The binder covers a surface made of an exposed β-strand, the helices beside it and a hydrophobic patch near the C-terminus of its target, a MaoC family dehydratase from Nostocales. All structures and effects on binding here are computational judgments from a prediction model, not measurements.

Target: MAQELQRDREQVHNVVNSITPVSVGEKIVRQMRLNEREISQFAHLVGDPNLLHHDAEYARKTRFGSIIVCGPHISSLMMGLAAQHFSQNYAIVGLDFSIQFLKAIKARELIDMEWEVVGTQYKDSLNGEILDLKGKITNEQGVIAVKSHSKVLVTKEF

Starting binder: SFYMSPNHFSFRFPDDVTMEDLKAAERELRRLLREARRAGDPEATTLYAQLLRVAFGIPAEELD

The two are predicted to dock like this:
């Protein structure tokens, strides 16, 4: 156990050829809101015609009471958060991604997005480091609206 | 491979994926997205755009 921990630590430092200065337990966070125009534009871009994303009058009459963010938009924001944090000099590739949409996110609602680094491993065959990430989105009432997990490859060659 | 339902989305490359495999997957997804758009297939368009954006960071506007 001690030798494995030392080897892992040494591998991270030696591999710093060397891809990211990240440690297990590090959190990547962002707070934001989306307005109706942003939500509709993204849903249009990904081809999602559901009126809940586009038509405020329609959405007002539903149990949501307002336009809500489409799933692909939420997925893109979560991976964008990770990519923005790591991408100064590297390519980011999502190797494993899972997301659960537990509660709708409404237009203009304040959300807190978070990834936590829960593991790292250099992968020689991909010339890069794989990060294990555990994610969530919490709304302004403190309710977890999204849970996610991801493995991302951080590499200079893509 | 991927999984999608109303409240869940996931995808996963095999543990033995190669760099060549990743590049080929991006090319194929770009082709599939173009075909889905031409066919007017919103479910396929949404799926392939999401996969490209989440796995490869490619904004859908770059895919025309």
């Amino acid at each position: 156990m001690a030798q494995e921990l030392q080897r892992d630590r040494e591998q991270v430092h030696n591999v710093v050829n060397s891809i990211t200065p990240v440690s297990v337990g590090e959190k990547i966070v962002r707070q934001m809101r989306l307005n109706e125009r942003e939500i509709s534009q993204f849903a249009h871009l990904v081809g999602d015609p559901n009126l809940l994303h586009h038509d405020a009058e329609y959405a007002r009459k539903t149990r949501f009471g307002s336009i809500i963010v489409c799933g692909p938009h939420i997925s893109s924001l979560m991976m964008g958060l990770a990519a923005q944090h790591f991408s100064q000099n590297y390519a980011i590739v999502g190797l494993d991604f899972s997301i659960q949409f537990l509660k709708a996110i409404k237009a203009r609602e304040l959300i807190d997005m978070e990834w936590e680094v829960v593991g790292t491993q250099y992968k020689d065959s991909l010339n890069g480091e794989i990060l294990d990430l555990k994610g969530k989105i919490t709304n302004e009432q403190g309710v977890i609206a999204v849970k996610s997990h991801s493995k991302v490859l951080v590499t200079k060659e893509f | 491979s991927f999984y999608m339902s109303p409240n869940h989305f996931s995808f996963r490359f095999p543990d033995d994926v190669t760099m060549e495999d990743l590049k080929a997957a991006e090319r194929e997804l770009r082709r599939l997205l173009r075909e889905a758009r031409r066919a007017g297939d919103p479910e396929a368009t949404t799926l392939y755009a999401q996969l490209l954006r989440v796995a490869f960071g490619i904004p859908a506007e770059e895919l025309d």

Binder residues 8 to 13 pair with the target strand from L95 to F101. The binder's first helix reaches target F158, and its second lies against target V46, P72 and S75. Mutations always refer to the binder.

Problem. Binder strand residue F9 rests against target F97 and I99, while T46, in the second helix, hydrogen-bonds to the target backbone at V46 and G47. What do F9M and T46H do?

Solution. The modelled interface deteriorates sharply. M9 keeps its backbone pairing but turns toward target P72, S75 and F101, and H46 meets only L45. The lost hydrogen bonds may matter, though the two mutations cannot be separated.

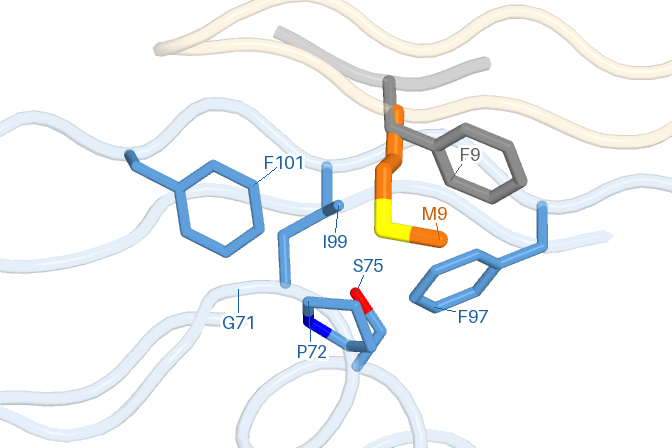
F9M near target P72, F97, I99 and F101, with the old side chain gray, the new one orange and target residues blue. Here and below, any dashes link polar atoms that lie close in one sampled model; some don't hold up in repeat predictions, and the text doesn't count them.

Problem. Binder A55, in the second helix, shares a backbone hydrogen bond with target G94. How does A55M fare?

Solution. It comes out behind in the prediction. The bond survives, but methionine adds no packing and contacts with target P49, P72 and S98 disappear, suggesting that the binder shifts to accommodate it.

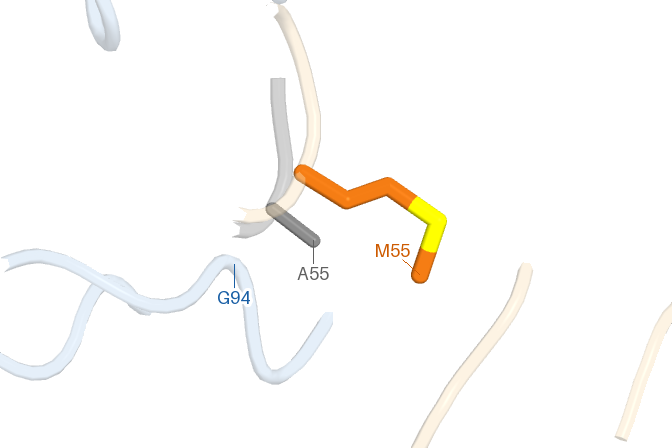
A55M beside target G94, with the old binder laid onto the new pose.

Problem. In the same helix, A49 sits against target V46. What follows from A49E?

Solution. The mutation is predicted to be very damaging. E49 merely grazes target L45 and V46, and binder T46 loses a backbone bond. A longer, charged side chain probably suits this greasy spot poorly.

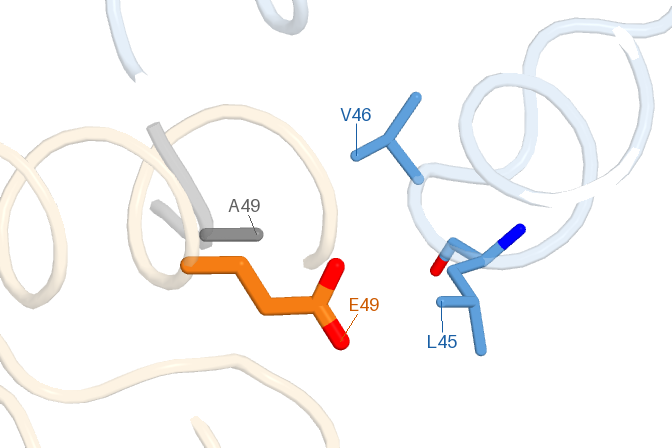
A49E beside target L45 and V46.

Problem. Binder R12 forms a salt bridge with target D96, while V17, E26 and E61 only brush target L126, F158 and L45, respectively. What about R12K, V17E, E26W and E61A?

Solution. The design is predicted to bind far worse and cannot be placed reliably. Lysine keeps the positive charge, and the culprit is unclear.

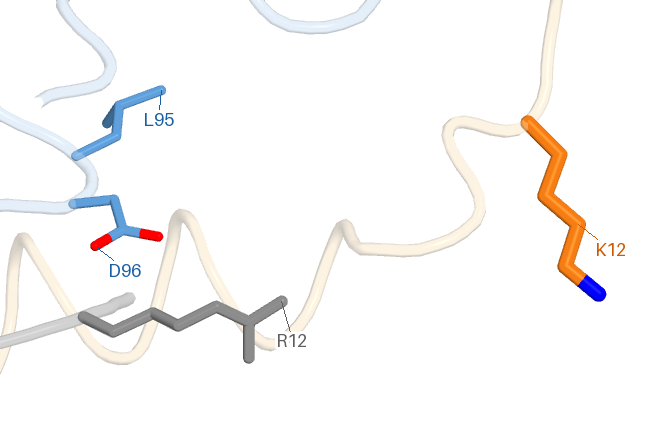
R12K near target L95 and D96, laid onto the earlier pose.

Problem. F9L and R12I alter the binder strand facing target F97, I99 and D96, while E26L and A55Y alter helix positions near target F158 and G94. What results?

Solution. This design falls far behind in the prediction. Y55 reaches target M79, but L9 has no steady partner, the salt bridge goes and binder F11 leaves target G94 and F97. Loosened strand pairing is a plausible cause.

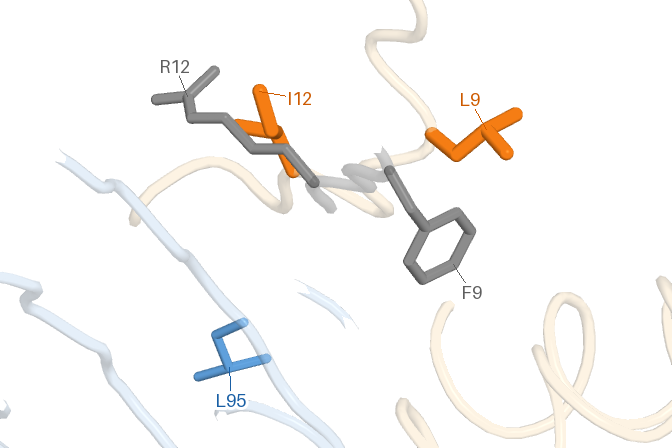
F9L and R12I near target L95, with the old binder laid onto the new pose.

Problem. Binder strand residue H8 hydrogen-bonds to target S98 and touches Q100, and loop residue A60 touches target L45. How do H8Y and A60P perform?

Solution. The modelled interface improves, and both are carried forward. Y8 lies across target S98, I99 and Q100, while P60 meets F42, L45 and V46. Broader packing at either site may outweigh the lost hydrogen bonds.

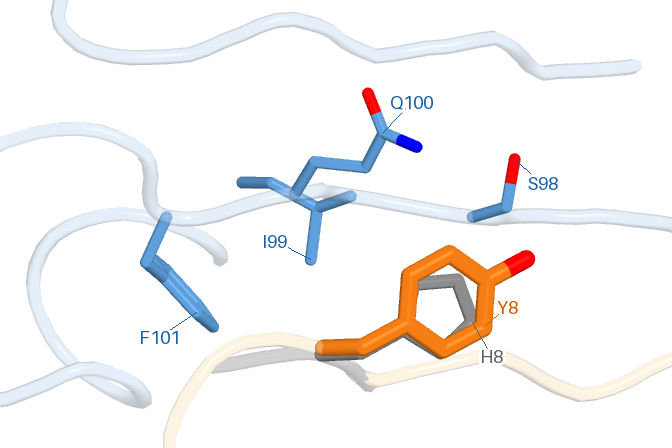
H8Y beside target S98, I99 and Q100.

Problem. Binder F9 contacts target F97 and I99, A49 contacts V46, A55 bonds to G94, and P60 covers F42, L45 and V46. What happens with F9M, A49V, A55S and P60Y?

Solution. They are predicted to impair binding severely. The binder shifts, and neither V49 nor Y60 holds a steady contact. The patch around target V46 may favor compact side chains.

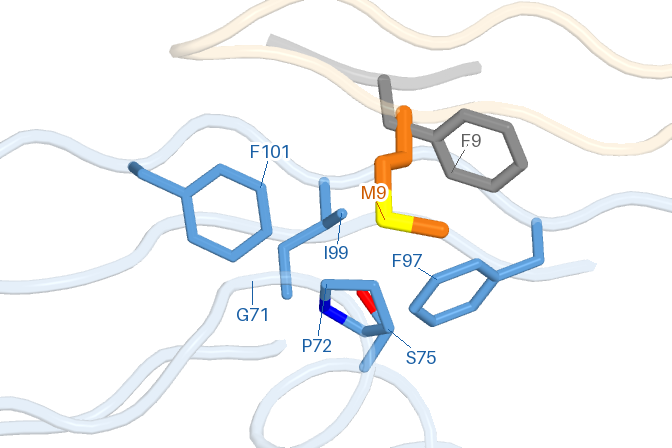
F9M among target P72, S75, I99 and F101.

Problem. Binder P6 grazes target F101, F13 pairs with and leans on L95, D15 bonds through its backbone to K123, and A55 bonds to G94. What of P6W, F13L, D15Y and A55T?

Solution. Predicted binding is much worse, with no dependable placement. Losing the aromatic ring at 13 could contribute, but nothing isolates it.

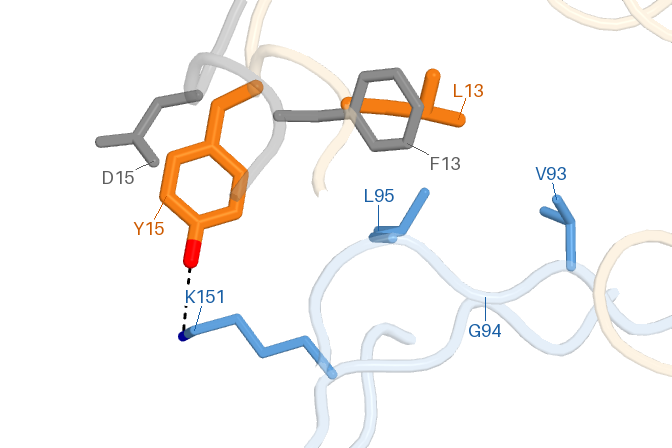
F13L and D15Y near target V93, G94 and L95.

Problem. What does D15S do alone, in the binder loop whose backbone bonds to target K123?

Solution. The modelled interface deteriorates. S15 has no lasting contact, so aspartate perhaps shapes the loop or helps attract the lysine.

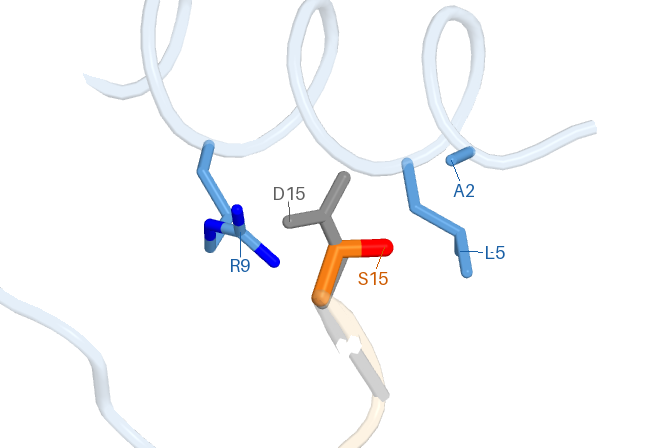
D15S, shown with target A2, L5 and R9.

Problem. Binder strand residues Y8 and S10 both touch target S98, and F13 touches L95. In the first helix, L22 nestles among target V93, L95 and F158. How do Y8V, S10A, F13S and L22F fare?

Solution. They come out far behind in the prediction, leaving the binder's position uncertain. Three strand side chains shrink while a tightly surrounded one grows, and either could be responsible.

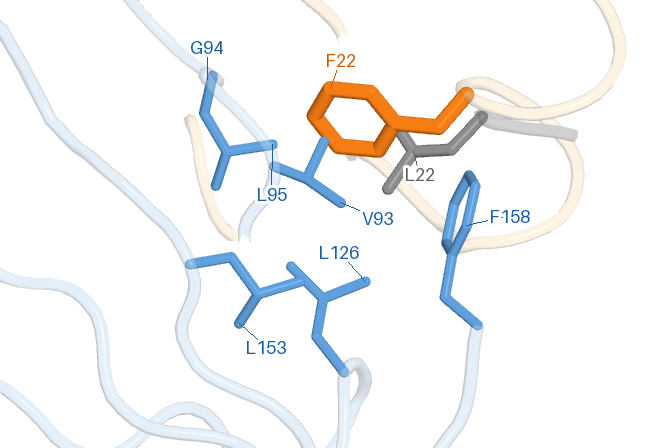
L22F near target V93, L95 and F158, laid onto the earlier pose.

Problem. What does L22W alone do against target V93, L95 and F158?

Solution. It is predicted to be severely damaging, and no convincing complex forms. Tryptophan is hydrophobic too, so the likely trouble is its fit in a space that suits leucine.

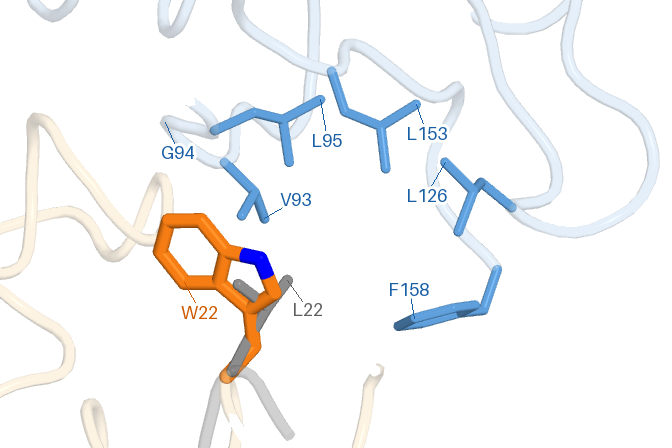
L22W among target V93, L95 and F158.

Problem. Binder F11 lies on target G94 and F97, L22 sits by L95, R37 bonds to the L45 backbone, and R53 touches S76. What comes of F11E, L22V, R37Q and R53V?

Solution. The design is predicted to bind much worse and finds no reliable position. Charging one hydrophobic contact and trimming another are plausible causes, neither isolated.

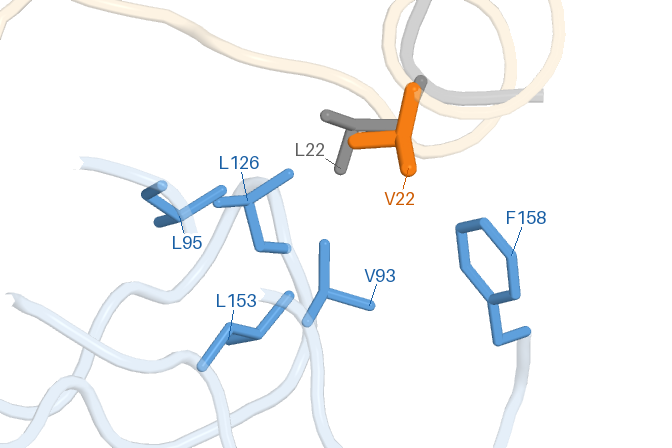
L22V near target V93, L95 and F158, laid onto the earlier pose.

Problem. R53, in the binder's second helix, touches target S76. What is the effect of R53I?

Solution. It is predicted to be advantageous and joins the best design so far. I53 touches the same serine, so the contacts leave the gain unexplained. An uncharged side chain may simply cost less to bury.

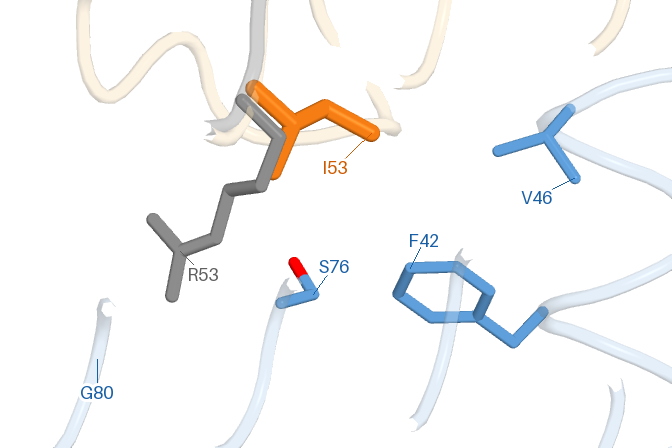
R53I near target F42, V46 and S76.

Problem. Binder N7 and A55 make backbone bonds to target F101 and G94, T18 brushes L126, and E20 has no steady partner. What do N7Y, T18S, E20D and A55H bring?

Solution. The modelled interface deteriorates greatly. H55 adds contacts with target G94, but binder F11 loses its packing against G94 and F97. Histidine may be crowding it out.

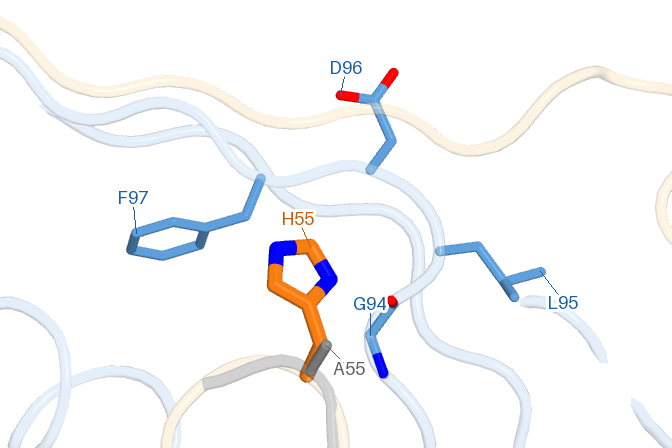
A55H beside target G94, L95 and F97.

Problem. Binder P6, Y8 and F9 line the target strand from F97 to F101, and K23 touches target F158. How do P6Y, Y8F, F9W and K23H compare?

Solution. They are predicted to impair binding. F8, W9 and H23 keep the same partners, Y6 has none, and binder Q50 stops packing against target S75. These small differences offer no clear explanation.

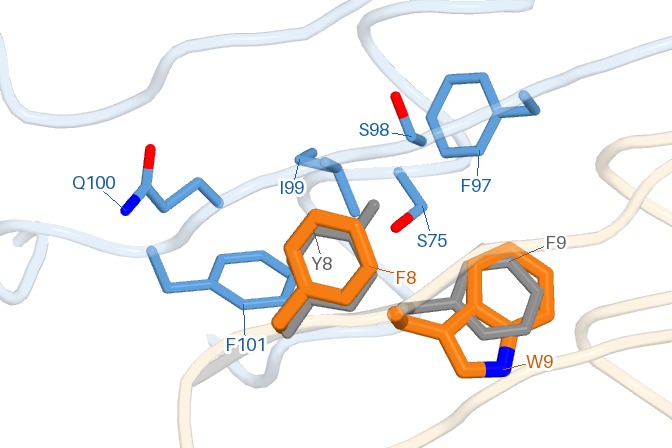
F9W and Y8F along target F97, S98, I99 and Q100.

Problem. V54, in the binder's second helix, meets target S75, M79 and F97. What does V54T change?

Solution. It is predicted to be tolerated, with essentially no change, and valine stays. T54 loses target F97 but keeps S75 and M79, probably because its shape resembles valine's.

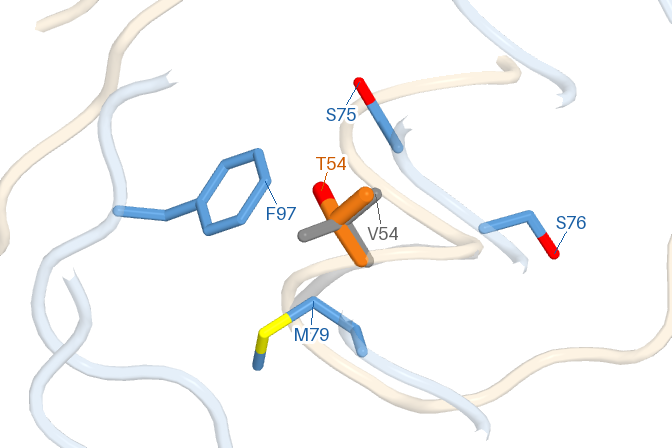
V54T among target S75, M79 and F97.

Problem. Binder R12 now touches target D96 without a salt bridge, E26 grazes F158, A55 bonds to G94, and loop residue G57 has no steady partner. What about R12N, E26K, A55M and G57N?

Solution. The design comes out ahead in the prediction, and all four are kept. N12 still touches target D96, K26 settles against F158, and N57 reaches I92. Since A55M alone was unfavorable earlier, its companions or the changed background may account for the gain.

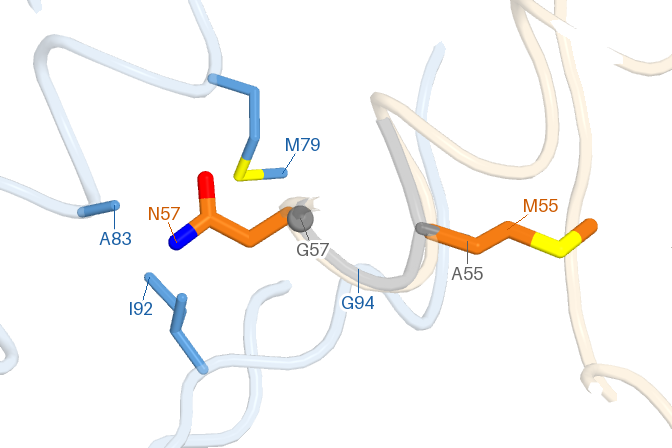
A55M and G57N near target M79, I92 and G94.

Problem. Binder N12 faces target D96, and L22 lies among V93, L95 and F158. What do N12D and L22K do?

Solution. Predicted binding worsens drastically, and the placement becomes unreliable. One mutation sets like charges side by side and the other puts a charge in a hydrophobic pocket, so either could be to blame.

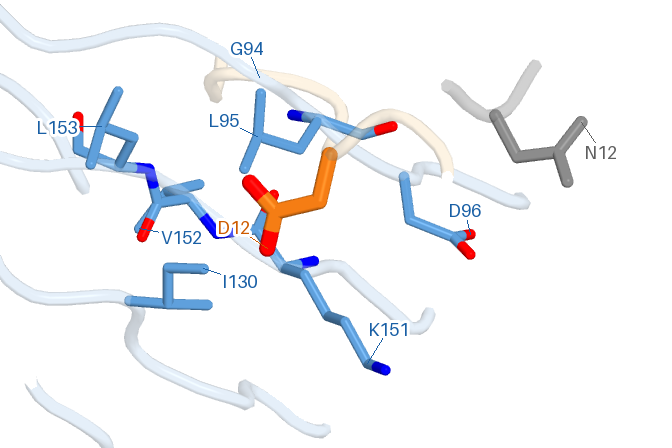
N12D near target L95, D96 and K151, laid onto the earlier pose.

The best design overall carries H8Y, R12N, E26K, R53I, A55M, G57N and A60P. It has a confidently modelled interface and is predicted to bind far better than the starting binder.

Final binder: SFYMSPNYFSFNFPDDVTMEDLKAAKRELRRLLREARRAGDPEATTLYAQLLIVMFNIPPEELD

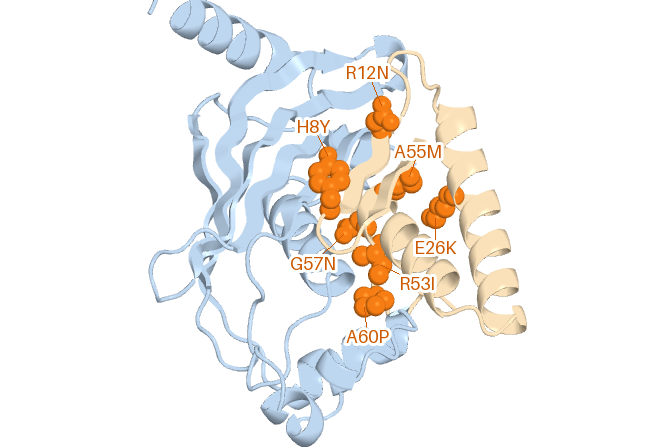
The final complex, with the target pale blue, the binder pale orange and the changed side chains as orange spheres.

For this target, the predictions favor a binder strand paired with target L95 to F101, with aromatic side chains at binder positions 8, 9, 11 and 13, although these were only changed in combinations. Neutral asparagine can face target D96, so a salt bridge appears dispensable. Aspartate is favored over serine at binder position 15, and leucine at 22 against target V93, L95 and F158.

Along the binder's second helix and the following loop, the predictions favor compact side chains: alanine at 49, isoleucine at 53, valine or threonine at 54, and proline at 60, with T46 keeping its backbone bond to target V46. They argue against tryptophan at 22, glutamate at 49 and, less directly, charge at 11 or 22, an acid facing target D96, and rings at 55 that may crowd binder F11.